Side-chain swaps in a nanobody against a Chloroflexota monooxygenase

The target is an antibiotic biosynthesis monooxygenase from Chloroflexota.

Target sequence: MPAYGCYVKFTTQPGQRDALVEHLLSAAAFIEKAAGCELYIINTSPTEPESVWVTEVWRSQEEHDASLTIEGAQAAIKQVLPLLAGSPEKIDVLPVGGKGLSLA

Starting nanobody, numbered sequentially along the chain: EVQLAESGGGLVEPGGSLRLSCAASGRDISGGNVGWGRQAPGKQRELVATIFSNGPPVYVDSVKGRFTISRDNAKNTVYLQMNSLKPEDTAVYYCNANYEYDDGSQGNSWGQGTQVTVSS

Backbone model:
């Protein structure tokens, strides 16, 4: 199965960027339990004060999608909903290799 | 471009029900995140119900058990069933959806809104 990657952009309500970052970092240990997650980095934008980007690499898209249903994922989503100005946007990519990844 | 058209709002008594519909045109929204937000007078718009990608519906606590988000991908439409309505649910309700551009990146759009008023 091909590796799956994405860049996820969260847009927060005004003044809520740091609160979202805190929730996402707190959830990071939970993501370590998700099967197939190879990379999960939380980034702020240097130019957009309400934007938070997540850089993800998964062994497969199926494992990424399954992670949305594991214990605690729905609770984590519920906690961030009040912080969001809209649904997150995503750019899908197919990782082929590089430093920091063990894809085969 | 995607256009989102909400309908089904209106005036209802406390305890009543409404079903909101959001018809999307211009682009397919079946693969993206969808949600409903609301903006009460003097407040920021907030998401209250969402379906992230292929995940289950998620709700904020103030509507959980009373509201049900669903989607019909064949009709390119998102729904919000609102039961046991309370005066604090009074707001303009907006549909929110991701859609794909031809290059595979995603956009996000809000509809024009439909007014829900819960008053005795």
């Amino acid at each position: 199965m091909p590796a799956y990657g994405c860049y996820v952009k969260f847009t927060t309500q005004p003044g809520q960027r740091d609160a979202l970052v805190e929730h996402l970092l707190s959830a990071a240990a939970f993501i370590e339990k998700a099967a197939g997650c190879e990379l999960y980095i939380i980034n702020t934008s240097p130019t957009e004060p309400e934007s938070v980007w997540v850089t993800e690499v998964w062994r497969s898209q199926e494992e990424h999608d399954a992670s949305l249903t594991i214990e605690g994922a729905q609770a984590a989503i519920k906690q961030v909903l009040p912080l969001l100005a809209g649904s997150p946007e995503k750019i899908d990519v197919l990782p082929v290799g590089g430093k920091g990844l063990s894809l085969a | 471009e995607v256009q989102l058209a909400e309908s089904g709002g209106g005036l209802v008594e406390p305890g009543g029900s409404l079903r909101l519909s959001c018809a999307a045109s211009g682009r397919d929204i079946s693969g993206g995140n969808v949600g409903w937000g609301r903006q009460a007078p003097g407040k920021q718009r907030e998401l209250v119900a969402t379906i992230f990608s292929n995940g289950p519906p998620v709700y904020v606590d103030s509507v959980k058990g009373r509201f049900t988000i669903s989607r019909d991908n064949a009709k390119n439409t998102v729904y919000l069933q609102m039961n046991s309505l309370k005066p604090e649910d009074t707001a303009v309700y907006y549909c929110n959806a991701n859609y794909e551009y031809d290059d595979g990146s995603q956009g996000n759009s809000w509809g024009q809104g439909t007014q829900v008023t819960v008053s005795s």

Every structure and outcome here is a computed prediction, with no measurement behind it.

The first variant is P56G/N98S/G107Q. In the binder's CDR2, Pro56 rests on target Thr69 and Gln74, while in CDR3, Asn98 hydrogen-bonds to the backbone of target Pro88 and Gly107 grazes Glu89. With these swaps in place, the binder is predicted to fall far short of the starting design, which remains the incumbent. No reliable pose emerges to show which swap is responsible.

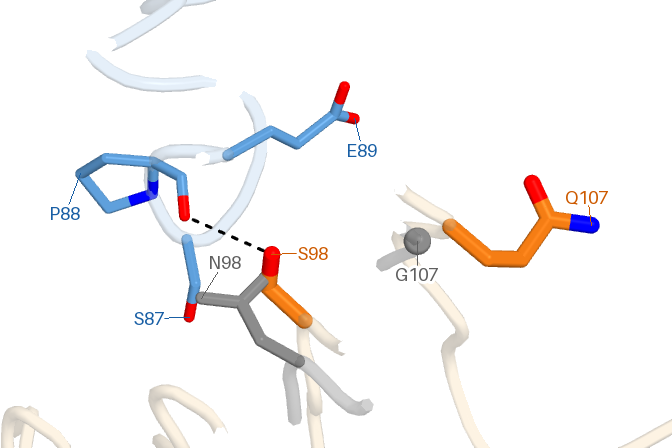
N98S and G107Q by target Ser87, Pro88 and Glu89, with old side chains gray, new ones orange and target residues blue. Only one of the repeated predictions is pictured each time, with dashes for its possible hydrogen bonds; a bond that most other predictions lack is treated as absent in the text.

Q106I/N108S changes two CDR3 amides. Gln106 lies against target Lys90 and bonds to its backbone, and Asn108 bonds to the backbone of target Ser87 and leans on Glu89. For this pair, predicted binding gets worse. The pose is uncertain, so the loss of those hydrogen bonds is only a possible cause.

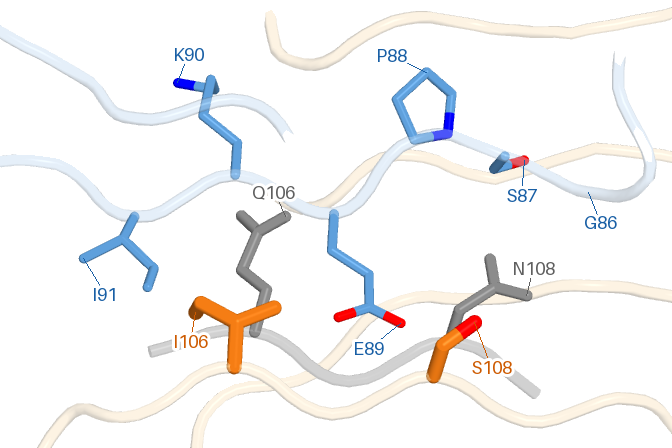
Q106I/N108S along target Gly86 through Ile91.

S105L replaces a CDR3 serine that just brushes target Lys90 and Ile91. In short, predicted binding hardly moves, and the swap is dropped. The leucine only skims target Ile91, and binder Val58 comes off target Gln74. The extra hydrocarbon probably finds little surface to bury.

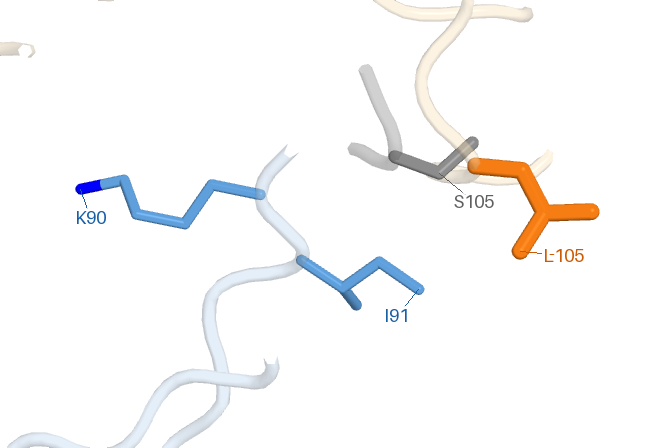
S105L near target Lys90 and Ile91.

Next is N98S alone, shortening the side chain that bonds to the backbone of target Pro88. Should the binder carry it, affinity is expected to rise, and this becomes the incumbent. Ser98 keeps the bond and also settles against target Glu89. Binder Pro56 picks up target Leu68 and binder Gln106 picks up Ile91, though binder Val58 leaves Gln74. A smaller polar group may let CDR3 sit closer.

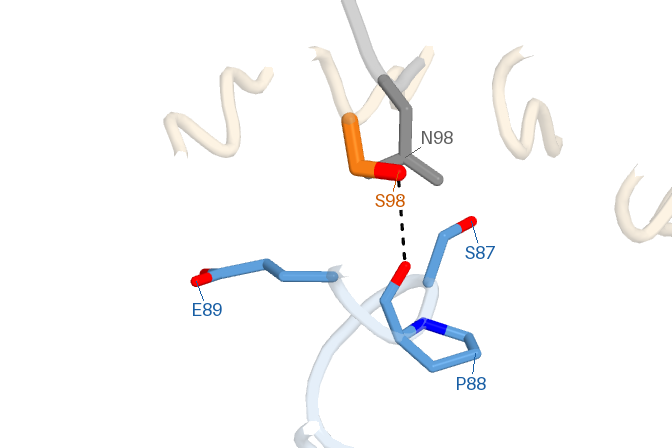
N98S beside target Ser87, Pro88 and Glu89.

N96Y/G104F puts two aromatics into CDR3. Asn96 hydrogen-bonds to both the side chain and backbone of target Ser87, and Gly104 lightly touches target Ile91. So altered, the binder badly underperforms the incumbent in the prediction. It cannot be placed with confidence, but a tyrosine may be too large for the space beside Ser87.

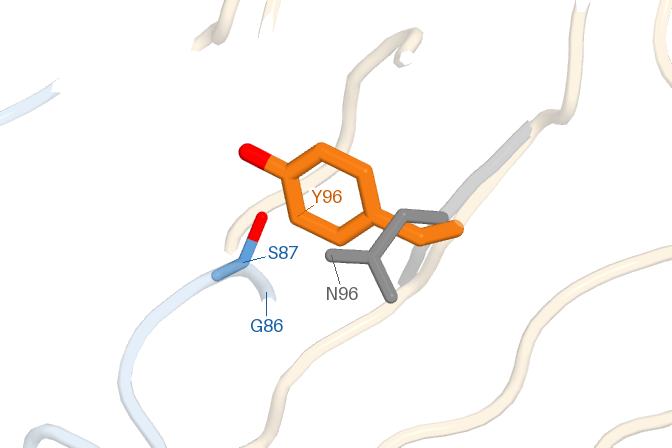
N96Y laid onto the incumbent's pose, by target Gly86 and Ser87.

Y59K/N96R replaces the same Ser87-bonding asparagine, along with CDR2's Tyr59, which grazes target Lys78 and Leu81. Here modelled binding gets much worse, with no dependable pose. Arginine, like tyrosine, is much larger than asparagine, which suggests that position 96 needs a compact partner for the target's serine. Neither variant isolates that position, though.

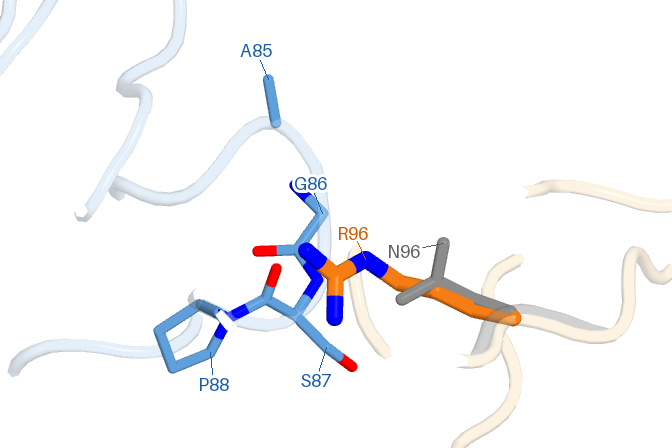
N96R laid onto the incumbent's pose, by target Ala85 through Pro88.

In F52S/S53P/G107V, CDR2's Phe52 starts out against target Ile77 and Pro88, Ser53 bonds to target Lys90, and Gly107 skims target Glu89. The predicted direction for binding is downward. Ser52 only brushes target Leu68, Pro53 holds no lasting contact, and Val107 adds nothing. Binder Asn54 also loses its bond to target Asp65. Stripping the aromatic ring and these bonds from CDR2 probably outweighs new contacts between binder Asn108 and target Gly86 and Glu89.

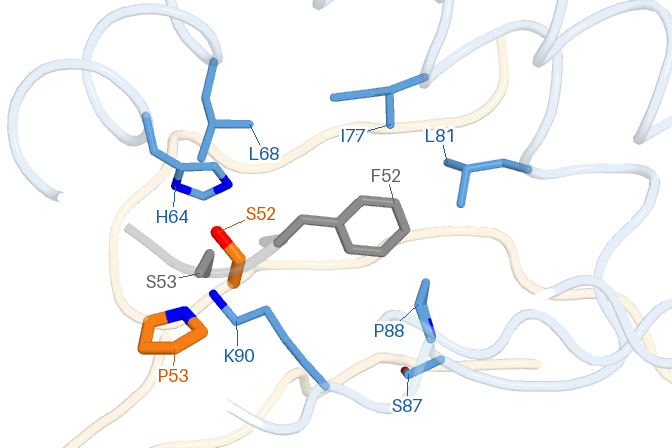
F52S and S53P with target Leu68, Ile77, Pro88 and Lys90.

E100M/N108L changes CDR3's Glu100, which has no stable partner, and Asn108, which holds the target's Ser87 backbone and touches Glu89. If the binder carries both, its affinity is expected to fall. Met100 scarcely reaches target Lys90. Leu108 lies against Ser87 and Glu89, but its side chain cannot hydrogen-bond, and binder Gln106 loses its bond to the Lys90 backbone too. Greasy contact seems a poor substitute for polar pairing here.

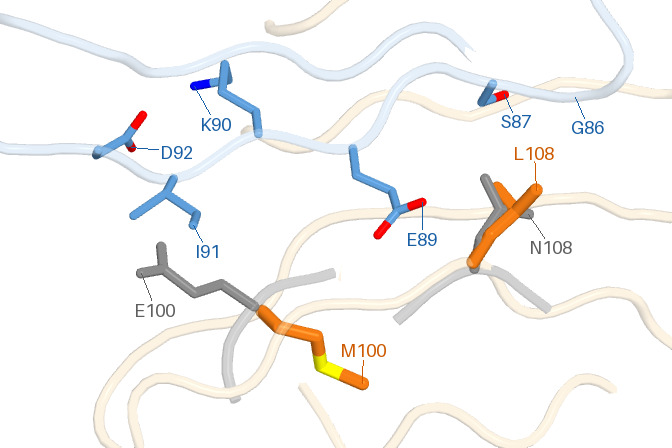
E100M/N108L with target Ser87, Glu89 and Lys90.

G55Y/P56G/Y59H falls entirely in CDR2. Gly55 grazes target Leu68, Pro56 covers target Leu68, Thr69 and Gln74, and Tyr59 brushes target Lys78 and Leu81. With all three in place, the binder is predicted to trail the incumbent. Tyr55 lies on Leu68 and bonds to Gln74, but Gly56 loses touch and His59 stays marginal. Binder Asn54 loses its bond to target Asp65, and binder Asp61 its salt bridge to Lys78. The tyrosine's gains apparently do not cover these losses.

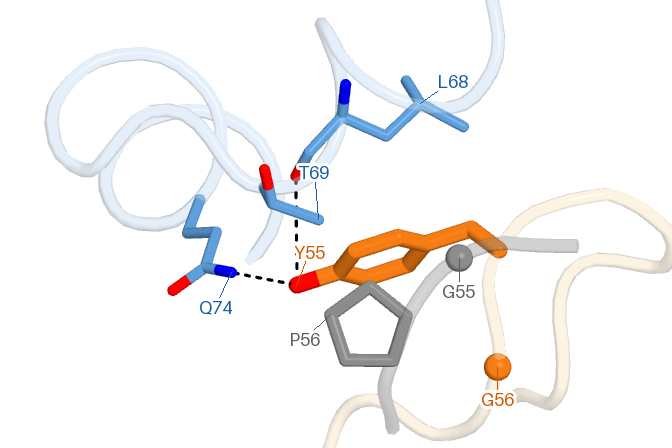
G55Y and P56G by target Leu68, Thr69 and Gln74.

P56L/G104R/Q106F replaces that same proline, plus Gly104 at the edge of target Ile91, and Gln106, which spans target Glu89 to Ile91 and bonds to the Lys90 backbone. With this trio, computed binding stays about where it was, so the incumbent stands. Phe106 gives up the bond but extends to target Lys9 and Trp53. Leu56 holds only target Leu68, and Arg104 remains peripheral. Broader CDR3 packing may be offset in CDR2, where Thr50 leaves target Leu81 and Phe52 leaves target Pro88.

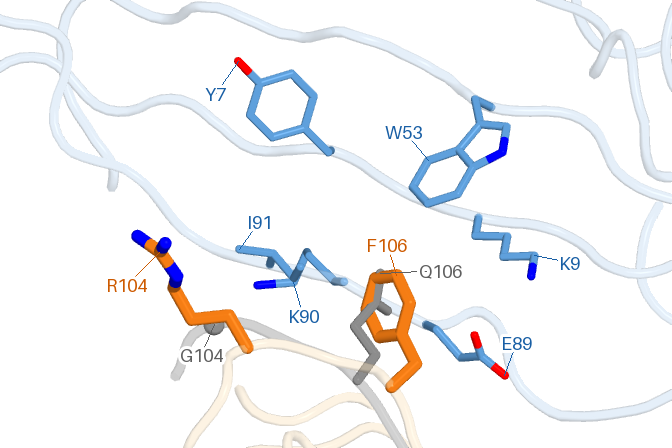
Q106F and G104R with target Lys9, Trp53 and Glu89 through Ile91.

P56L/V58F faces the target's helical surface, where binder Pro56 meets Leu68, Thr69 and Gln74, and binder Val58 meets Ile77 and Lys78. The predicted trend is upward, and both swaps join N98S in the incumbent. Leu56 covers Leu68 and Thr69, Phe58 covers Gln74 and Ile77, and binder Phe52 gains Leu68. Larger hydrophobes plausibly fill this surface better together, even though binder Gln106 loses its bond to the target backbone.

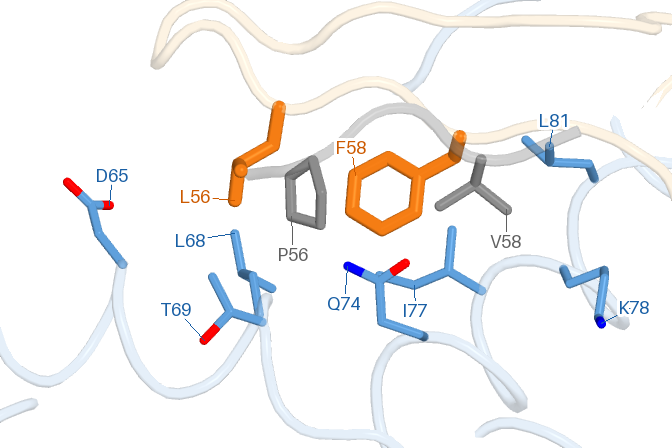
P56L/V58F against target Leu68, Thr69, Gln74 and Ile77.

T50F/F58L changes CDR2's Thr50, which sits on target Leu81, and the new Phe58 on target Gln74 and Ile77. Given these swaps, affinity is predicted to drop steeply. Leu58 keeps the same partners, while Phe50 reaches beyond Leu81 to target Ser87 and Pro88. Binder Asp61 stops packing against target Lys78, and binder Asn108 loses a bond to target Glu89. The ring at 50 may crowd the target loop, but the contacts do not clearly explain so large a drop.

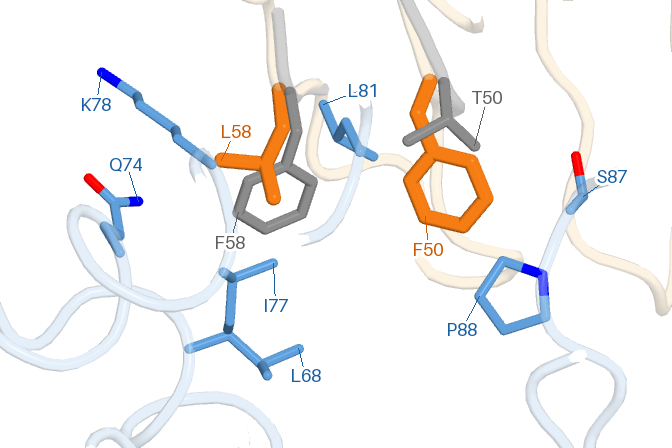
T50F/F58L with target Gln74, Ile77, Leu81, Ser87 and Pro88.

S98N restores the original asparagine where the binder's serine now rests on target Glu89. With it back, the modelled binder underperforms the incumbent. Asn98 bonds to the backbones of target Ser87 and Pro88, and other bonds appear nearby, but binder Asn96 and Asn108 each lose a bond to Ser87, and binder Phe52 leaves target Ile77. The larger amide seems to win its bonds at its neighbours' expense.

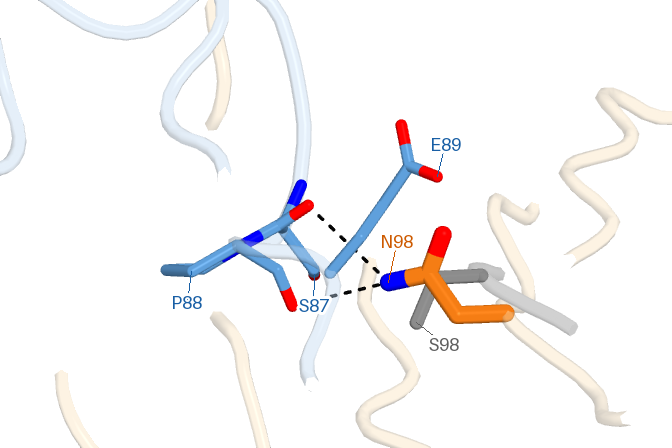
S98N beside target Ser87, Pro88 and Glu89.

S53D/Q106V alters Ser53, now only brushing target Lys90, and Gln106, which lies on target Glu89 and Ile91. For this pair, predicted binding gets better, and both swaps carry forward. Asp53 forms a salt bridge with Lys90, despite the like charge of target Asp92 nearby. Val106 keeps both packing partners with a shorter, less flexible side chain. Either could account for the gain.

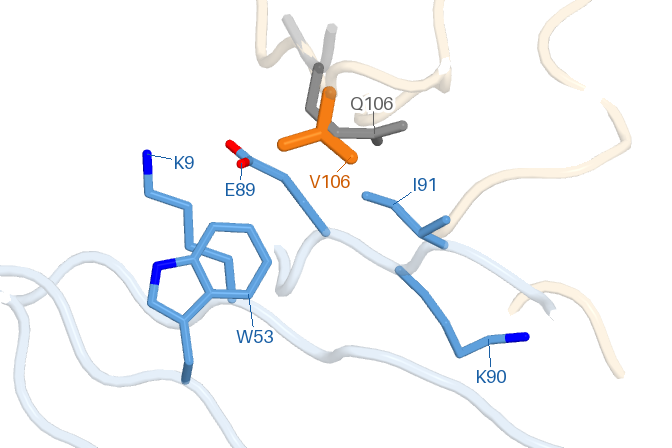
Q106V with target Glu89, Lys90 and Ile91.

G32H/V34A/N108S involves CDR1, where Gly32 has no regular contact and Val34 grazes target Ser87. CDR3's Asn108 bonds to target Glu89 and the Ser87 backbone. Predicted binding moves upward, and the incumbent takes all three. His32 merely skims target Lys90, but the backbones of binder Ala34 and Gly35 now bond to Ser87, and Ser108 grips Glu89 through both backbone and side chain. Smaller residues may let the target loop nestle closer. N108S also appeared in a predicted loss alongside Q106I, so its own share is unclear.

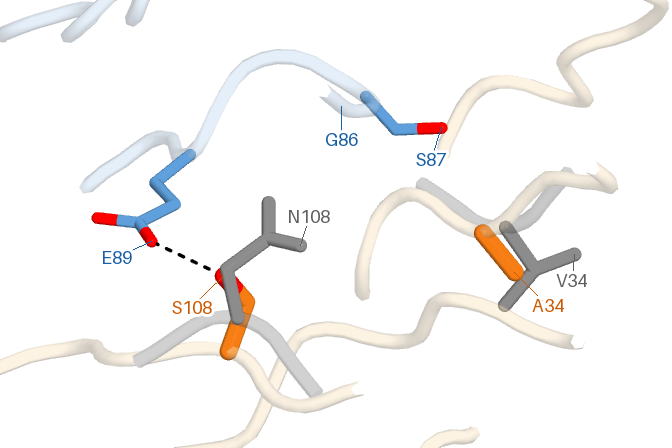
V34A and N108S around target Gly86, Ser87 and Glu89.

L56Q/S98R replaces Leu56, on target Leu68 and Thr69, and Ser98, now in light contact with target Pro88 and Glu89. Should the binder carry these, its computed affinity falls sharply. There is no trustworthy pose to inspect. Arginine may not fit where even asparagine is disfavoured, and glutamine may be a poorer match for Leu68.

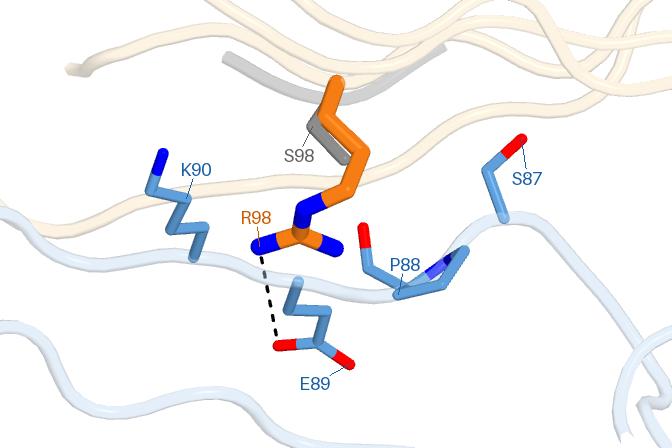
S98R by target Ser87 through Lys90.

V106Q returns glutamine to the spot where the binder's valine lies across target Glu89 and Ile91. With this swap, the binder is predicted to underperform the incumbent. Gln106 keeps only Ile91, and binder Ser108 loses its backbone bond to Glu89. Valine therefore helps in its own right in this background, perhaps because its branched side chain steadies that stretch of CDR3.

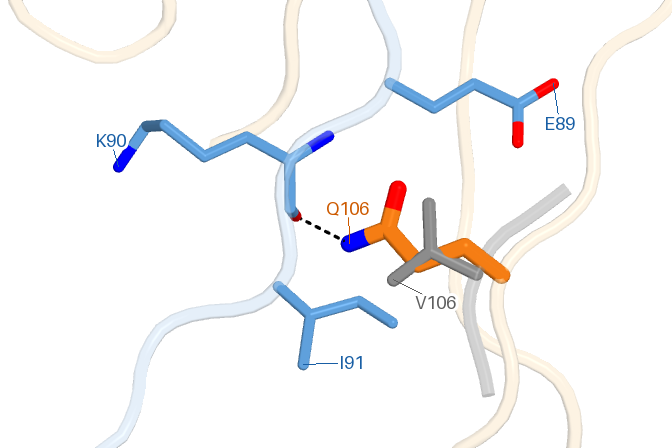
V106Q beside target Glu89, Lys90 and Ile91.

The best design overall is G32H/V34A/S53D/P56L/V58F/N98S/Q106V/N108S, with a confidently modelled interface and far better predicted binding than the start.

Final sequence: EVQLAESGGGLVEPGGSLRLSCAASGRDISGHNAGWGRQAPGKQRELVATIFDNGLPFYVDSVKGRFTISRDNAKNTVYLQMNSLKPEDTAVYYCNASYEYDDGSVGSSWGQGTQVTVSS

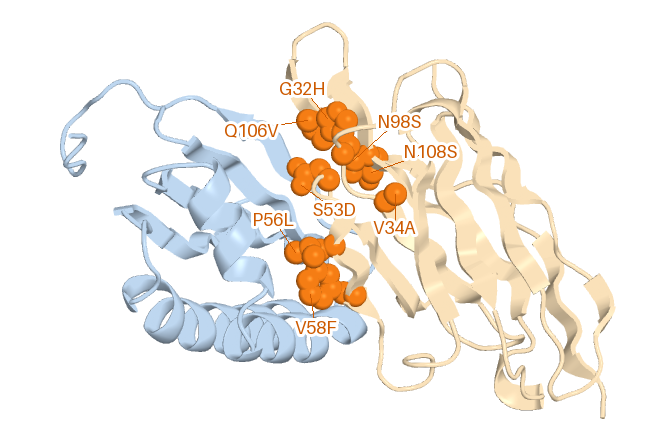
The final complex, with the target pale blue, the binder pale orange and the changed side chains as orange spheres.

The predictions favor different chemistry on two parts of this target. Over its helical Leu68, Thr69, Gln74 and Ile77, they favor sizeable hydrophobes, supplied by binder Phe52, Leu56 and Phe58. Along target Ser87 to Ile91, they favor compact residues and hydrogen bonds. Binder Asn96, Thr50 and the backbones of Ala34 and Gly35 hold target Ser87, binder Asn33 holds the Pro88 backbone, binder Ser108 holds Glu89, and binder Val106 covers Glu89 and Ile91, with a small serine preferred at 98. Binder Asp53 and Asp61 add acidic partners for target Lys90 and Lys78, while framework Leu47 and Trp110 flank target Gly86.

The predictions argue against bulk at binder positions 50, 96 and 98, leucine at 108, and stripping the side chain from 52 or 56. Most of those warnings come from combined swaps, so the firmest preferences are the ones tested alone: serine over asparagine at 98, and valine over glutamine at 106.